The target was a DUF995 domain-containing protein from Pseudomonadota.

Target sequence: MLYARNAIFIALFTATSVLAQGGVPQAPVNLKEAEAKGLQRLSVEDLKAFIPGTHEVKGTTGKSTKYFKPDGGFERKGFKDFTGSWRFEEGKNAYCLDVYKKKGLNKTCFAVFRAPEGNYYFDYDLENGFYSHTWTPAKAE

Starting nanobody (VHH), numbered sequentially along the chain: QVQLQESGGGLVQAGGSLRLSCAASGSLSSFYRVGWYRQAPGKQREFVAISTPGIILYAGSVKGRFTISRDNAKNTVYLQMNSLEPEDTAVYYCNVLGKGTEYWGQGTQVTVSA

Computed backbone of the complex, before any changes:
């Protein structure tokens, strides 16, 4: 039988299958769950390597793209479009967005958490907690 | 390191005008956003005006009275303040943002007497 010949295959297959079973990981509901799942919070040095560039975003309402432009401009395009600016928040290991609204600026600051497996990242709004969407590392170019 | 130096503050009677200047030590054209903020005694620092390539925004309390501009050749940001009111009394701060970093000036005092 194929299974008797490939017992090591089955153990290897089941290990990789467990990691891929749910597809894109769900965002944690809070910091306690993030810790239990082994998510790692990025330092500001990690953010400096991660944030600049173009990121794909997948969420329950569809997908979109975040553009963190080198000059400090920010755009999100897809289901709902936003424009604004971005910066690092040195003392909080975070980045901040100012989204341009008709009557002013809407400031939101985030920590970023990385899943232990795969390249999935989650925004943690410092005031409101985890967002449900995930995003991946910046595209090359 | 970018250094910003504000000037043009002072004492003015209500209804008067002032022009604030902010000289930048680096190339101003490399900054996506330039802006002015202010802080009155006992209050939090608040947004006054910003300018980006695609948009200029003003706080509601100053819209129509204040005008932000920049002169990239002189590496200078301006705030023209007209029809000044006592409520405009504050320390005014220049602010620029680019490449993920925000820089602040040391501030200039504006005092508007009744």
């Amino acid at each position: 039988m194929l299974y008797a010949r490939n017992a090591i295959f089955i153990a290897l297959f089941t290990a990789t299958s467990v990691l891929a079973q749910g597809g894109v990981p769900q965002a944690p509901v809070n910091l306690k769950e993030a810790e239990a799942k082994g998510l790692q919070r990025l330092s500001v040095e990690d953010l400096k390597a991660f944030i600049p560039g173009t990121h794909e975003v997948k969420g329950t309402t569809g997908k979109s793209t975040k553009y963190f432009k080198p000059d400090g401009g920010f755009e999100r395009k897809g289901f709902k479009d936003f424009t604004g600016s971005w910066r690092f928040e040195e003392g909080k290991n975070a980045y901040c967005l100012d989204v341009y609204k008709k009557k002013g600026l809407n400031k939101t600051c985030f920590a970023v958490f990385r899943a232990p497996e795969g390249n999935y990242y989650f925004d943690y709004d410092l005031e409101n907690g985890f967002y449900s969407h995930t995003w991946t590392p910046a595209k090359a170019e | 390191q970018v250094q910003l130096q504000e000037s043009g503050g002072g004492l003015v009677q209500a209804g008067g005008s002032l022009r604030l200047s902010c000289a930048a030590s680096g190339s101003l054209s490399s900054f996506y956003r330039v802006g002015w903020y202010r802080q009155a005694p006992g209050k939090q620092r608040e947004f006054v005006a910003i300018s980006t390539p695609g948009i200029i925004l003003y706080a509601g309390s100053v819209k129509g009275r204040f005008t932000i501009s920049r002169d990239n050749a002189k590496n200078t940001v301006y705030l023209q303040m007209n029809s000044l009111e006592p409520e405009d009394t504050a320390v005014y701060y220049c602010n620029v943002l680019g490449k993920g970093t925000e820089y602040w000036g040391q501030g200039t005092q504006v005092t508007v007497s009744a």

All structures and effects on binding described here were computed rather than measured.

The first trial changed the binder's phenylalanine 31 to leucine in CDR1 and leucine 57 to proline in CDR2. Predicted affinity was far lower than for the starting design, which remained the reference. Leu57 had rested against the target's Tyr100, whereas Phe31 had made no consistent contact. The variant could not be placed reliably on the target, leaving it unclear which mutation did the damage.

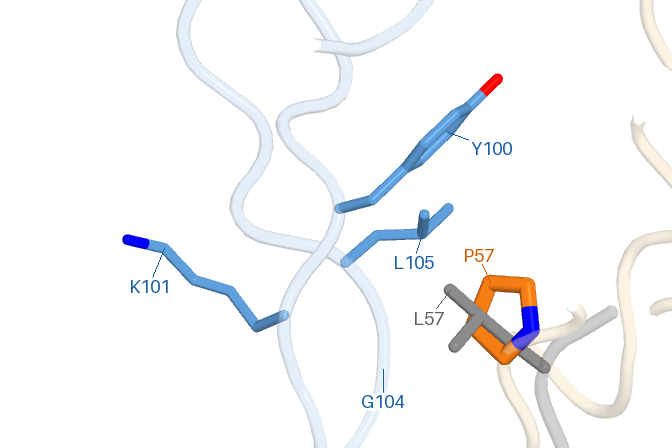
Leucine 57 to proline near target Tyr100, Lys101, Gly104 and Leu105, with the old side chain gray, the new one orange and target residues blue. These views use one predicted model apiece and draw its polar contacts as dashes; some don't hold up in repeat predictions, and the text doesn't count them.

In the second trial, tyrosine 32 to phenylalanine was paired with leucine 57 to serine, and the variant greatly underperformed in silico. Tyr32 of CDR1 had lain against target Asp71, Gly72, Gly73 and Ser85. Phenylalanine kept the ring without its hydroxyl, while serine removed most of a nonpolar side chain beside target Tyr100. Either loss might explain why no dependable binding mode emerged.

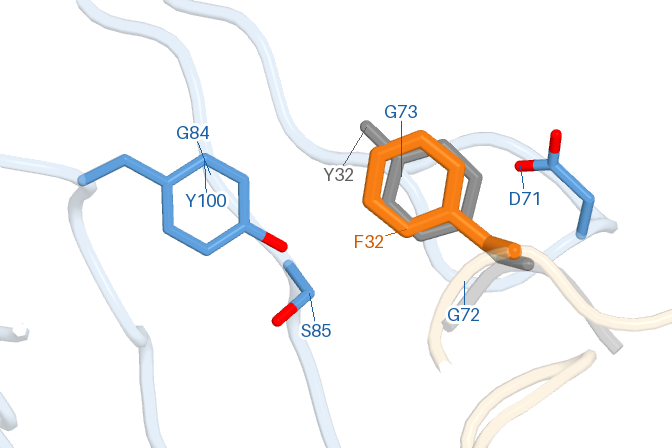
Tyrosine 32 to phenylalanine, with target Asp71, Gly72, Gly73, Gly84 and Ser85.

Tyrosine 32 to glutamate and leucine 57 to arginine, tried next, were computed to be highly unfavorable. Both put a charge where an uncharged side chain had packed. Glutamate would have given up the aromatic surface and approached the target's similarly charged Asp71, although the modelled complex was too uncertain to confirm any repulsion.

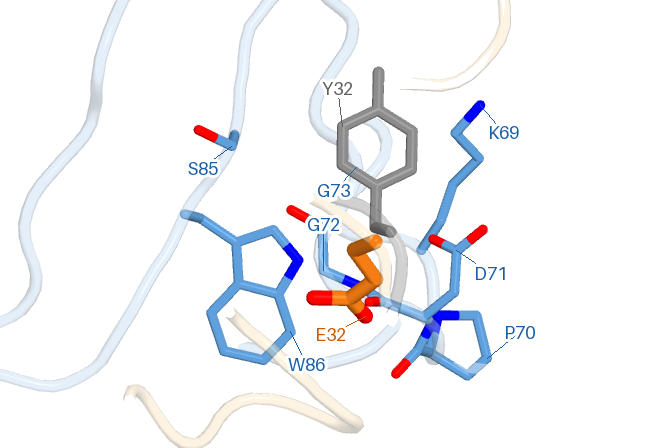
Tyrosine 32 to glutamate, overlaid on the reference pose near target Asp71, Gly72, Gly73 and Ser85.

The fourth trial combined arginine 33 to asparagine, isoleucine 50 to phenylalanine and leucine 57 to arginine. Predicted affinity fell steeply, and no credible complex was obtained. In the reference, Arg33 of CDR1 formed a salt bridge with target Asp98 and a hydrogen bond to Ser85, despite lying near the positive Arg87. Neutral asparagine could not preserve that bridge, and the two CDR2 mutations simultaneously altered side chains touching target Tyr100.

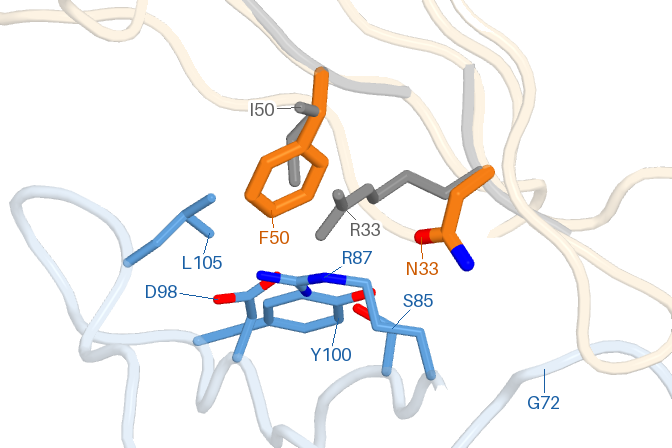
Arginine 33 to asparagine and isoleucine 50 to phenylalanine, overlaid on the reference pose with target Ser85, Arg87, Asp98 and Tyr100.

Changing threonine 52 to valine in CDR2 and lysine 99 to alanine in CDR3 left predicted affinity essentially unchanged in the fifth trial, so the reference was retained. Valine, similar in shape to threonine, still touched target Tyr100. Ala99 kept the backbone hydrogen bond to target Asp71 and added one to Pro70. Because these bonds joined main chain to main chain, the lysine side chain appeared dispensable.

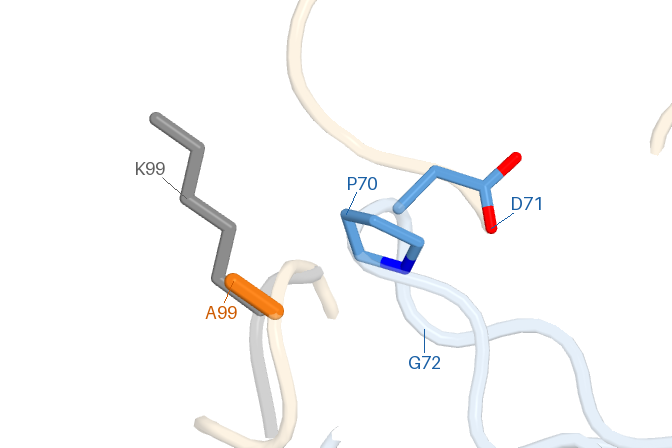
Lysine 99 to alanine beside target Pro70, Asp71 and Gly72.

The sixth trial introduced isoleucine 55 to leucine and glycine 98 to lysine, which underperformed in silico by a wide margin. Ile55 of CDR2 had contacted target Tyr100, and Gly98 of CDR3 had only grazed target Asp71. Leucine conserved hydrophobicity, and lysine could in principle have paired with the aspartate, yet the variant found no convincing placement. The contacts did not explain this result.

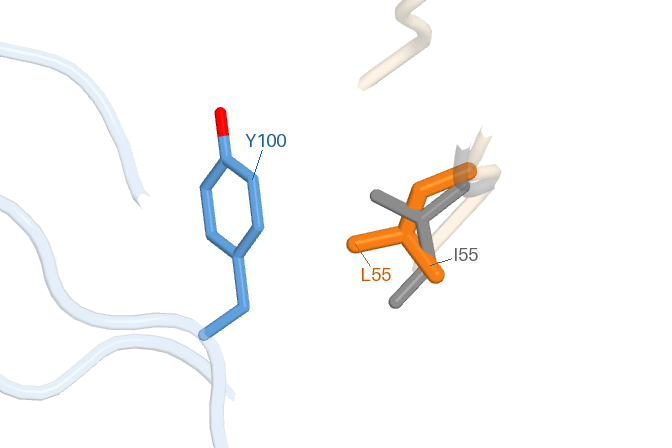
Isoleucine 55 to leucine, overlaid on the reference pose beside target Tyr100.

For the seventh trial, the mutations were tyrosine 32 to asparagine, arginine 33 to lysine and leucine 57 to glutamine. The set was computed to be strongly unfavorable, with no trustworthy pose. Polar amides replaced the ring lying over target Gly72 and Gly73 and the leucine beside target Tyr100. Lysine kept the charge facing target Asp98, but that alone was not enough to sustain the predicted interface.

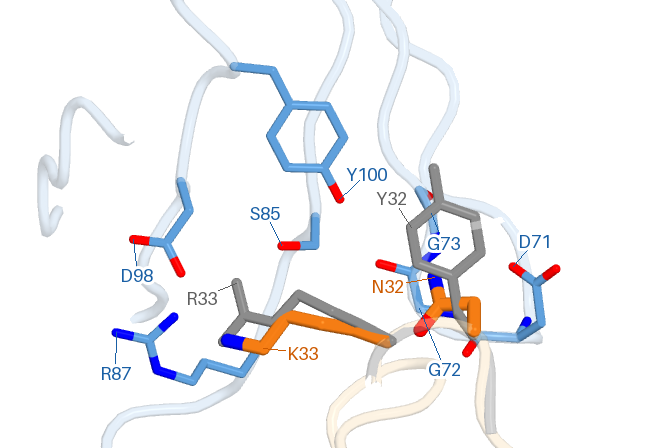
Tyrosine 32 to asparagine and arginine 33 to lysine, overlaid on the reference pose near target Asp71, Ser85, Arg87 and Asp98.

The eighth trial brought together threonine 52 to valine and leucine 57 to proline. This variant outperformed the starting design in silico and became the reference. Both residues contacted target Tyr100, and Pro57 also reached Lys101 and Gly104. Elsewhere, binder Tyr32 gained hydrogen bonds to the backbones of target Asp71 and Gly84, while binder Arg33, Phe47 and Leu97 lost interactions with Ser85, Leu105 and Gly72, respectively.

Proline restricts the backbone and may have settled CDR2 against the target loop. However, it had also been present in the first trial, which suggested either that the loss of Phe31 had been harmful there or that Pro57 depended on Val52.

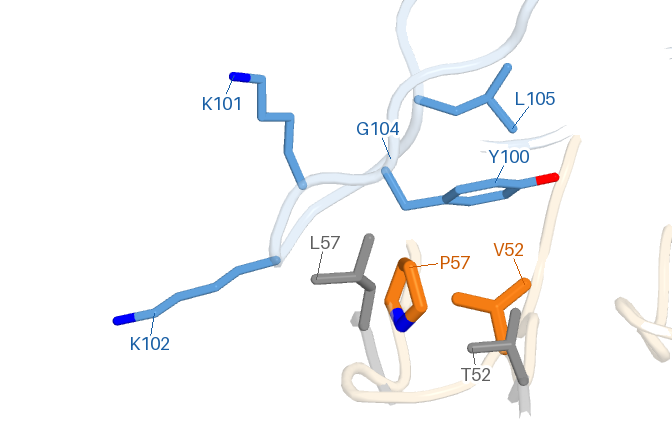
Leucine 57 to proline and threonine 52 to valine, with target Tyr100, Lys101, Lys102, Gly104 and Leu105.

In the ninth trial, arginine 33 to glutamine and lysine 99 to glutamate accompanied the reversion of valine 52 to threonine. Predicted affinity was much lower than for the new reference, and the binding mode became uncertain. Arg33 had bridged to target Asp98 while also touching and hydrogen bonding to Tyr100. Losing its charge was a plausible cause, although an acid near target Asp71 or the reversion could have contributed.

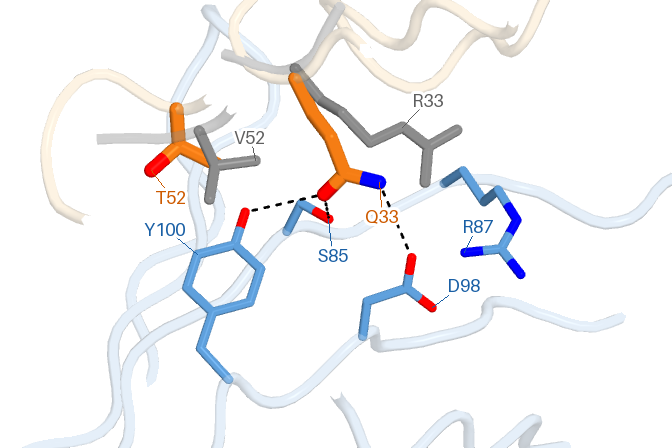
Arginine 33 to glutamine and valine 52 to threonine, with target Ser85, Arg87, Asp98 and Tyr100.

Isoleucine 55 to valine with glycine 100 to serine, the tenth trial, underperformed severely in silico and yielded no reliable complex. Ile55 had spanned target Tyr100, Lys101 and Lys102, and Gly100 of CDR3 had shared a backbone hydrogen bond with target Phe88. Valine offered less packing surface, and serine may have disfavored a backbone conformation accessible to glycine.

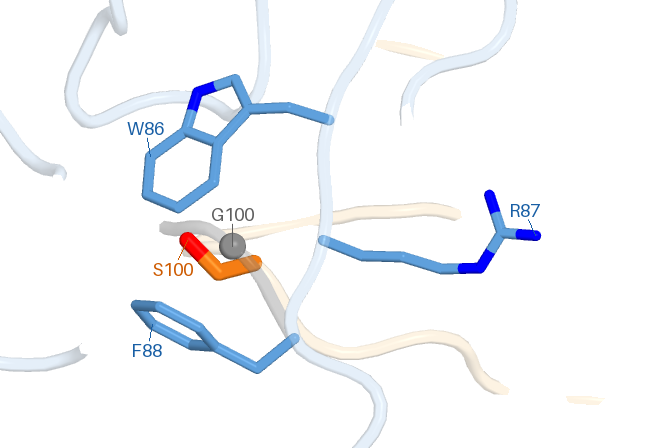
Glycine 100 to serine near target Trp86, Arg87 and Phe88.

The eleventh trial changed proline 57 to serine, tyrosine 58 to leucine and leucine 97 to serine, a combination computed to be very unfavorable. Pro57 had fitted against target Tyr100, Lys101 and Gly104, with neighboring Tyr58 bonded through its backbone to Lys102. Leu97 of CDR3 had made only glancing contacts. Disruption of CDR2 was a reasonable inference, but no dependable structure was available to support it.

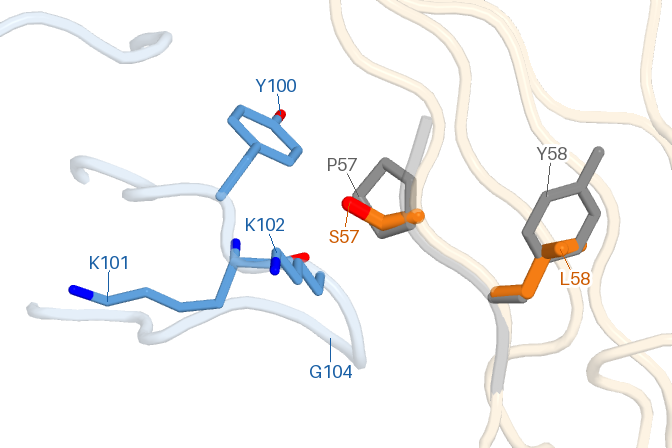
Proline 57 to serine and tyrosine 58 to leucine, overlaid on the reference pose with target Tyr100, Lys101, Lys102 and Gly104.

With glycine 98 to tyrosine and lysine 99 to proline, the twelfth trial gave far lower predicted affinity and an ill-defined pose. Gly98 had brushed target Pro70 and Asp71, while Lys99 had formed a backbone hydrogen bond with Pro70. Proline lacks an amide hydrogen and constrains the main chain, so it could have broken this attachment where alanine had earlier preserved backbone bonding.

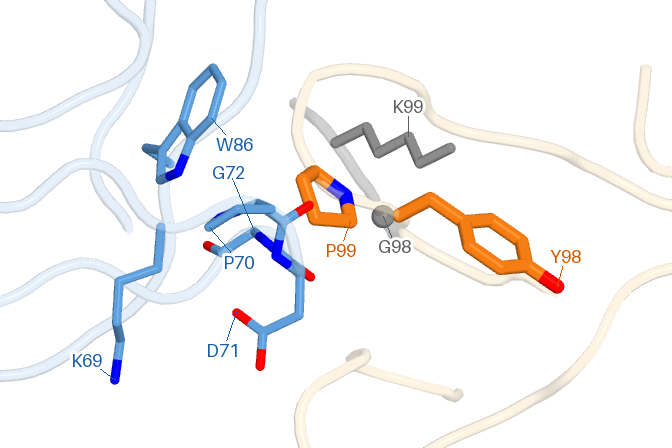
Lysine 99 to proline and glycine 98 to tyrosine, overlaid on the reference pose near target Lys69, Pro70, Asp71 and Trp86.

The thirteenth trial altered CDR2 through tyrosine 58 to lysine and alanine 59 to glutamine. The pair greatly underperformed in silico and could not be positioned with confidence. Tyr58 had bonded to the backbone of target Lys102, and Ala59 had lightly touched Lys103. An added positive charge may have been poorly suited to this lysine-rich loop.

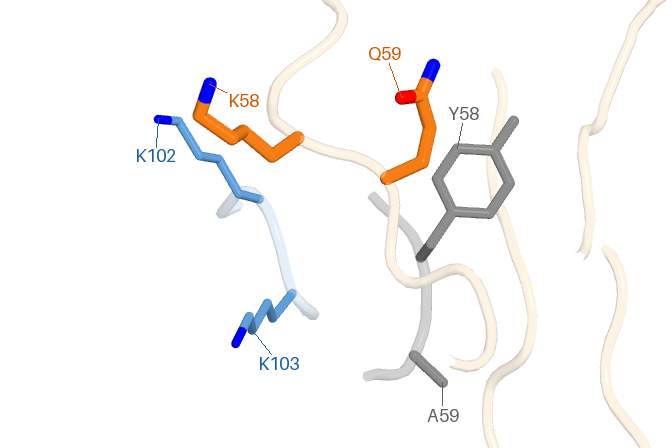
Tyrosine 58 to lysine and alanine 59 to glutamine, overlaid on the reference pose beside target Lys102 and Lys103.

Tyrosine 32 to valine and tyrosine 58 to threonine followed in the fourteenth trial, and predicted affinity dropped sharply. Tyr32 had covered target Asp71 to Gly73, Gly84 and Ser85, a glycine-rich surface on which a flat ring can approach the backbone. Valine probably could not cover it, and threonine may have disturbed the backbone bond to target Lys102. The new contacts could not be established.

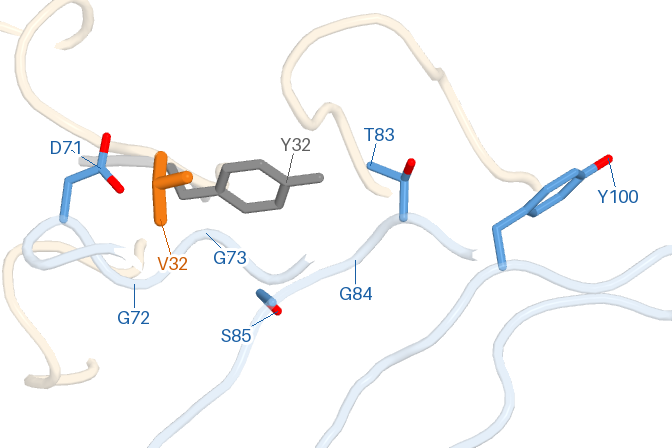
Tyrosine 32 to valine, with target Asp71, Gly72, Gly73, Gly84 and Ser85.

The fifteenth trial, arginine 33 to lysine with glycine 100 to arginine, was computed to be highly unfavorable and gave no clear binding mode. Lysine lacks the broad guanidinium group that presumably helped Arg33 engage target Asp98 and Tyr100 together. Arginine at binder position 100 may also have strained the backbone bond to target Phe88 or been repelled by Arg87.

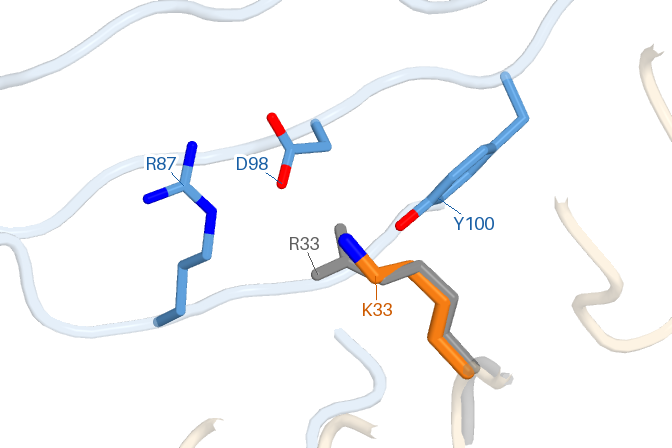
Arginine 33 to lysine, overlaid on the reference pose with target Arg87, Asp98 and Tyr100.

In the sixteenth trial, valine 34 to methionine was combined with lysine 99 to alanine. Predicted affinity was higher, and both mutations entered the reference. Position 34 in CDR1 made no persistent target contact before or after, and Ala99 simply retained the backbone hydrogen bond to target Pro70. The contacts therefore offered no explanation for the gain.

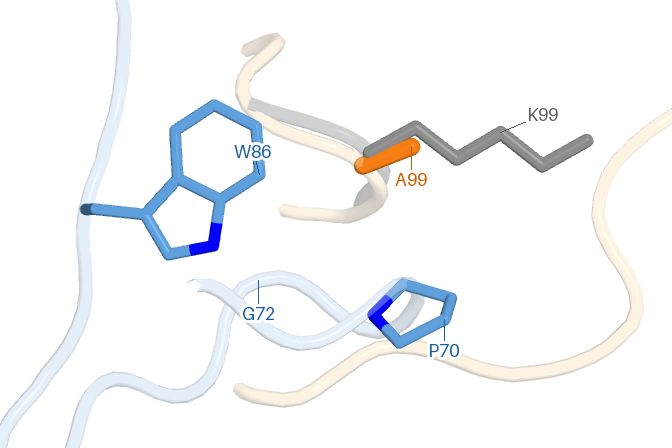
Lysine 99 to alanine near target Pro70, Gly72 and Trp86.

The seventeenth trial introduced isoleucine 56 to threonine, glycine 98 to tyrosine and threonine 101 to serine. The variant outperformed the reference in silico and replaced it. Tyr98 lay against target Pro70 and Asp71, which glycine had scarcely reached. Thr56 of CDR2 gained a faint contact with target Lys102, Ser101 of CDR3 stayed without a steady partner, and binder Tyr32 lost its hydrogen bond to target Gly84.

Aromatic rings often pack well against proline, making Tyr98 a plausible contributor, though it was never tested alone. Its tolerance here also pointed to Pro99 as the likelier problem in the twelfth trial.

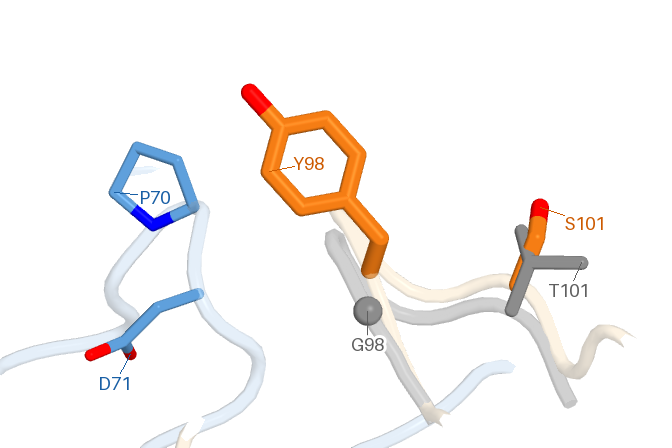
Glycine 98 to tyrosine and threonine 101 to serine, with target Pro70 and Asp71.

This last variant was the best overall, with far higher predicted affinity than the starting nanobody. It carried the new residues Met34, Val52, Thr56, Pro57, Tyr98 and Ala99, and its interface was modelled with confidence.

Final sequence: QVQLQESGGGLVQAGGSLRLSCAASGSLSSFYRMGWYRQAPGKQREFVAISVPGITPYAGSVKGRFTISRDNAKNTVYLQMNSLEPEDTAVYYCNVLYAGSEYWGQGTQVTVSA

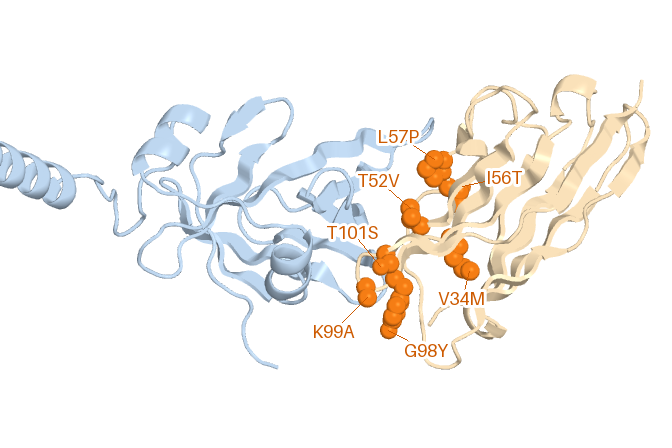
The whole final complex, with the target pale blue, the binder pale orange and side chains differing from the start as orange spheres.

Taken together, the predictions favored a binder that surrounded target Tyr100 with nonpolar side chains at Ile50, Val52, Ile55 and Pro57, with framework Phe47 against the adjoining loop. They favored tyrosine at position 32 over the glycine-rich patch, and an aromatic ring at 98 appeared to suit target Pro70 and Asp71. Complementary charges persisted, with binder Arg33 facing target Asp98 and binder Glu102, which was never varied, facing target Arg87 alongside binder Leu97. Backbone hydrogen bonds tied binder Tyr58, Ala99 and Gly100 to target Lys102, Pro70 and Phe88, respectively.

The predictions disfavored every variant that replaced binder Phe31, Tyr32, Arg33, Ile55, Tyr58 or Gly100, even conservatively, as well as those with polar or charged residues at 57 or with proline or glutamate at 99. Since all of these mutations arrived in combination, they marked changes to avoid provisionally, without establishing the cost of each one.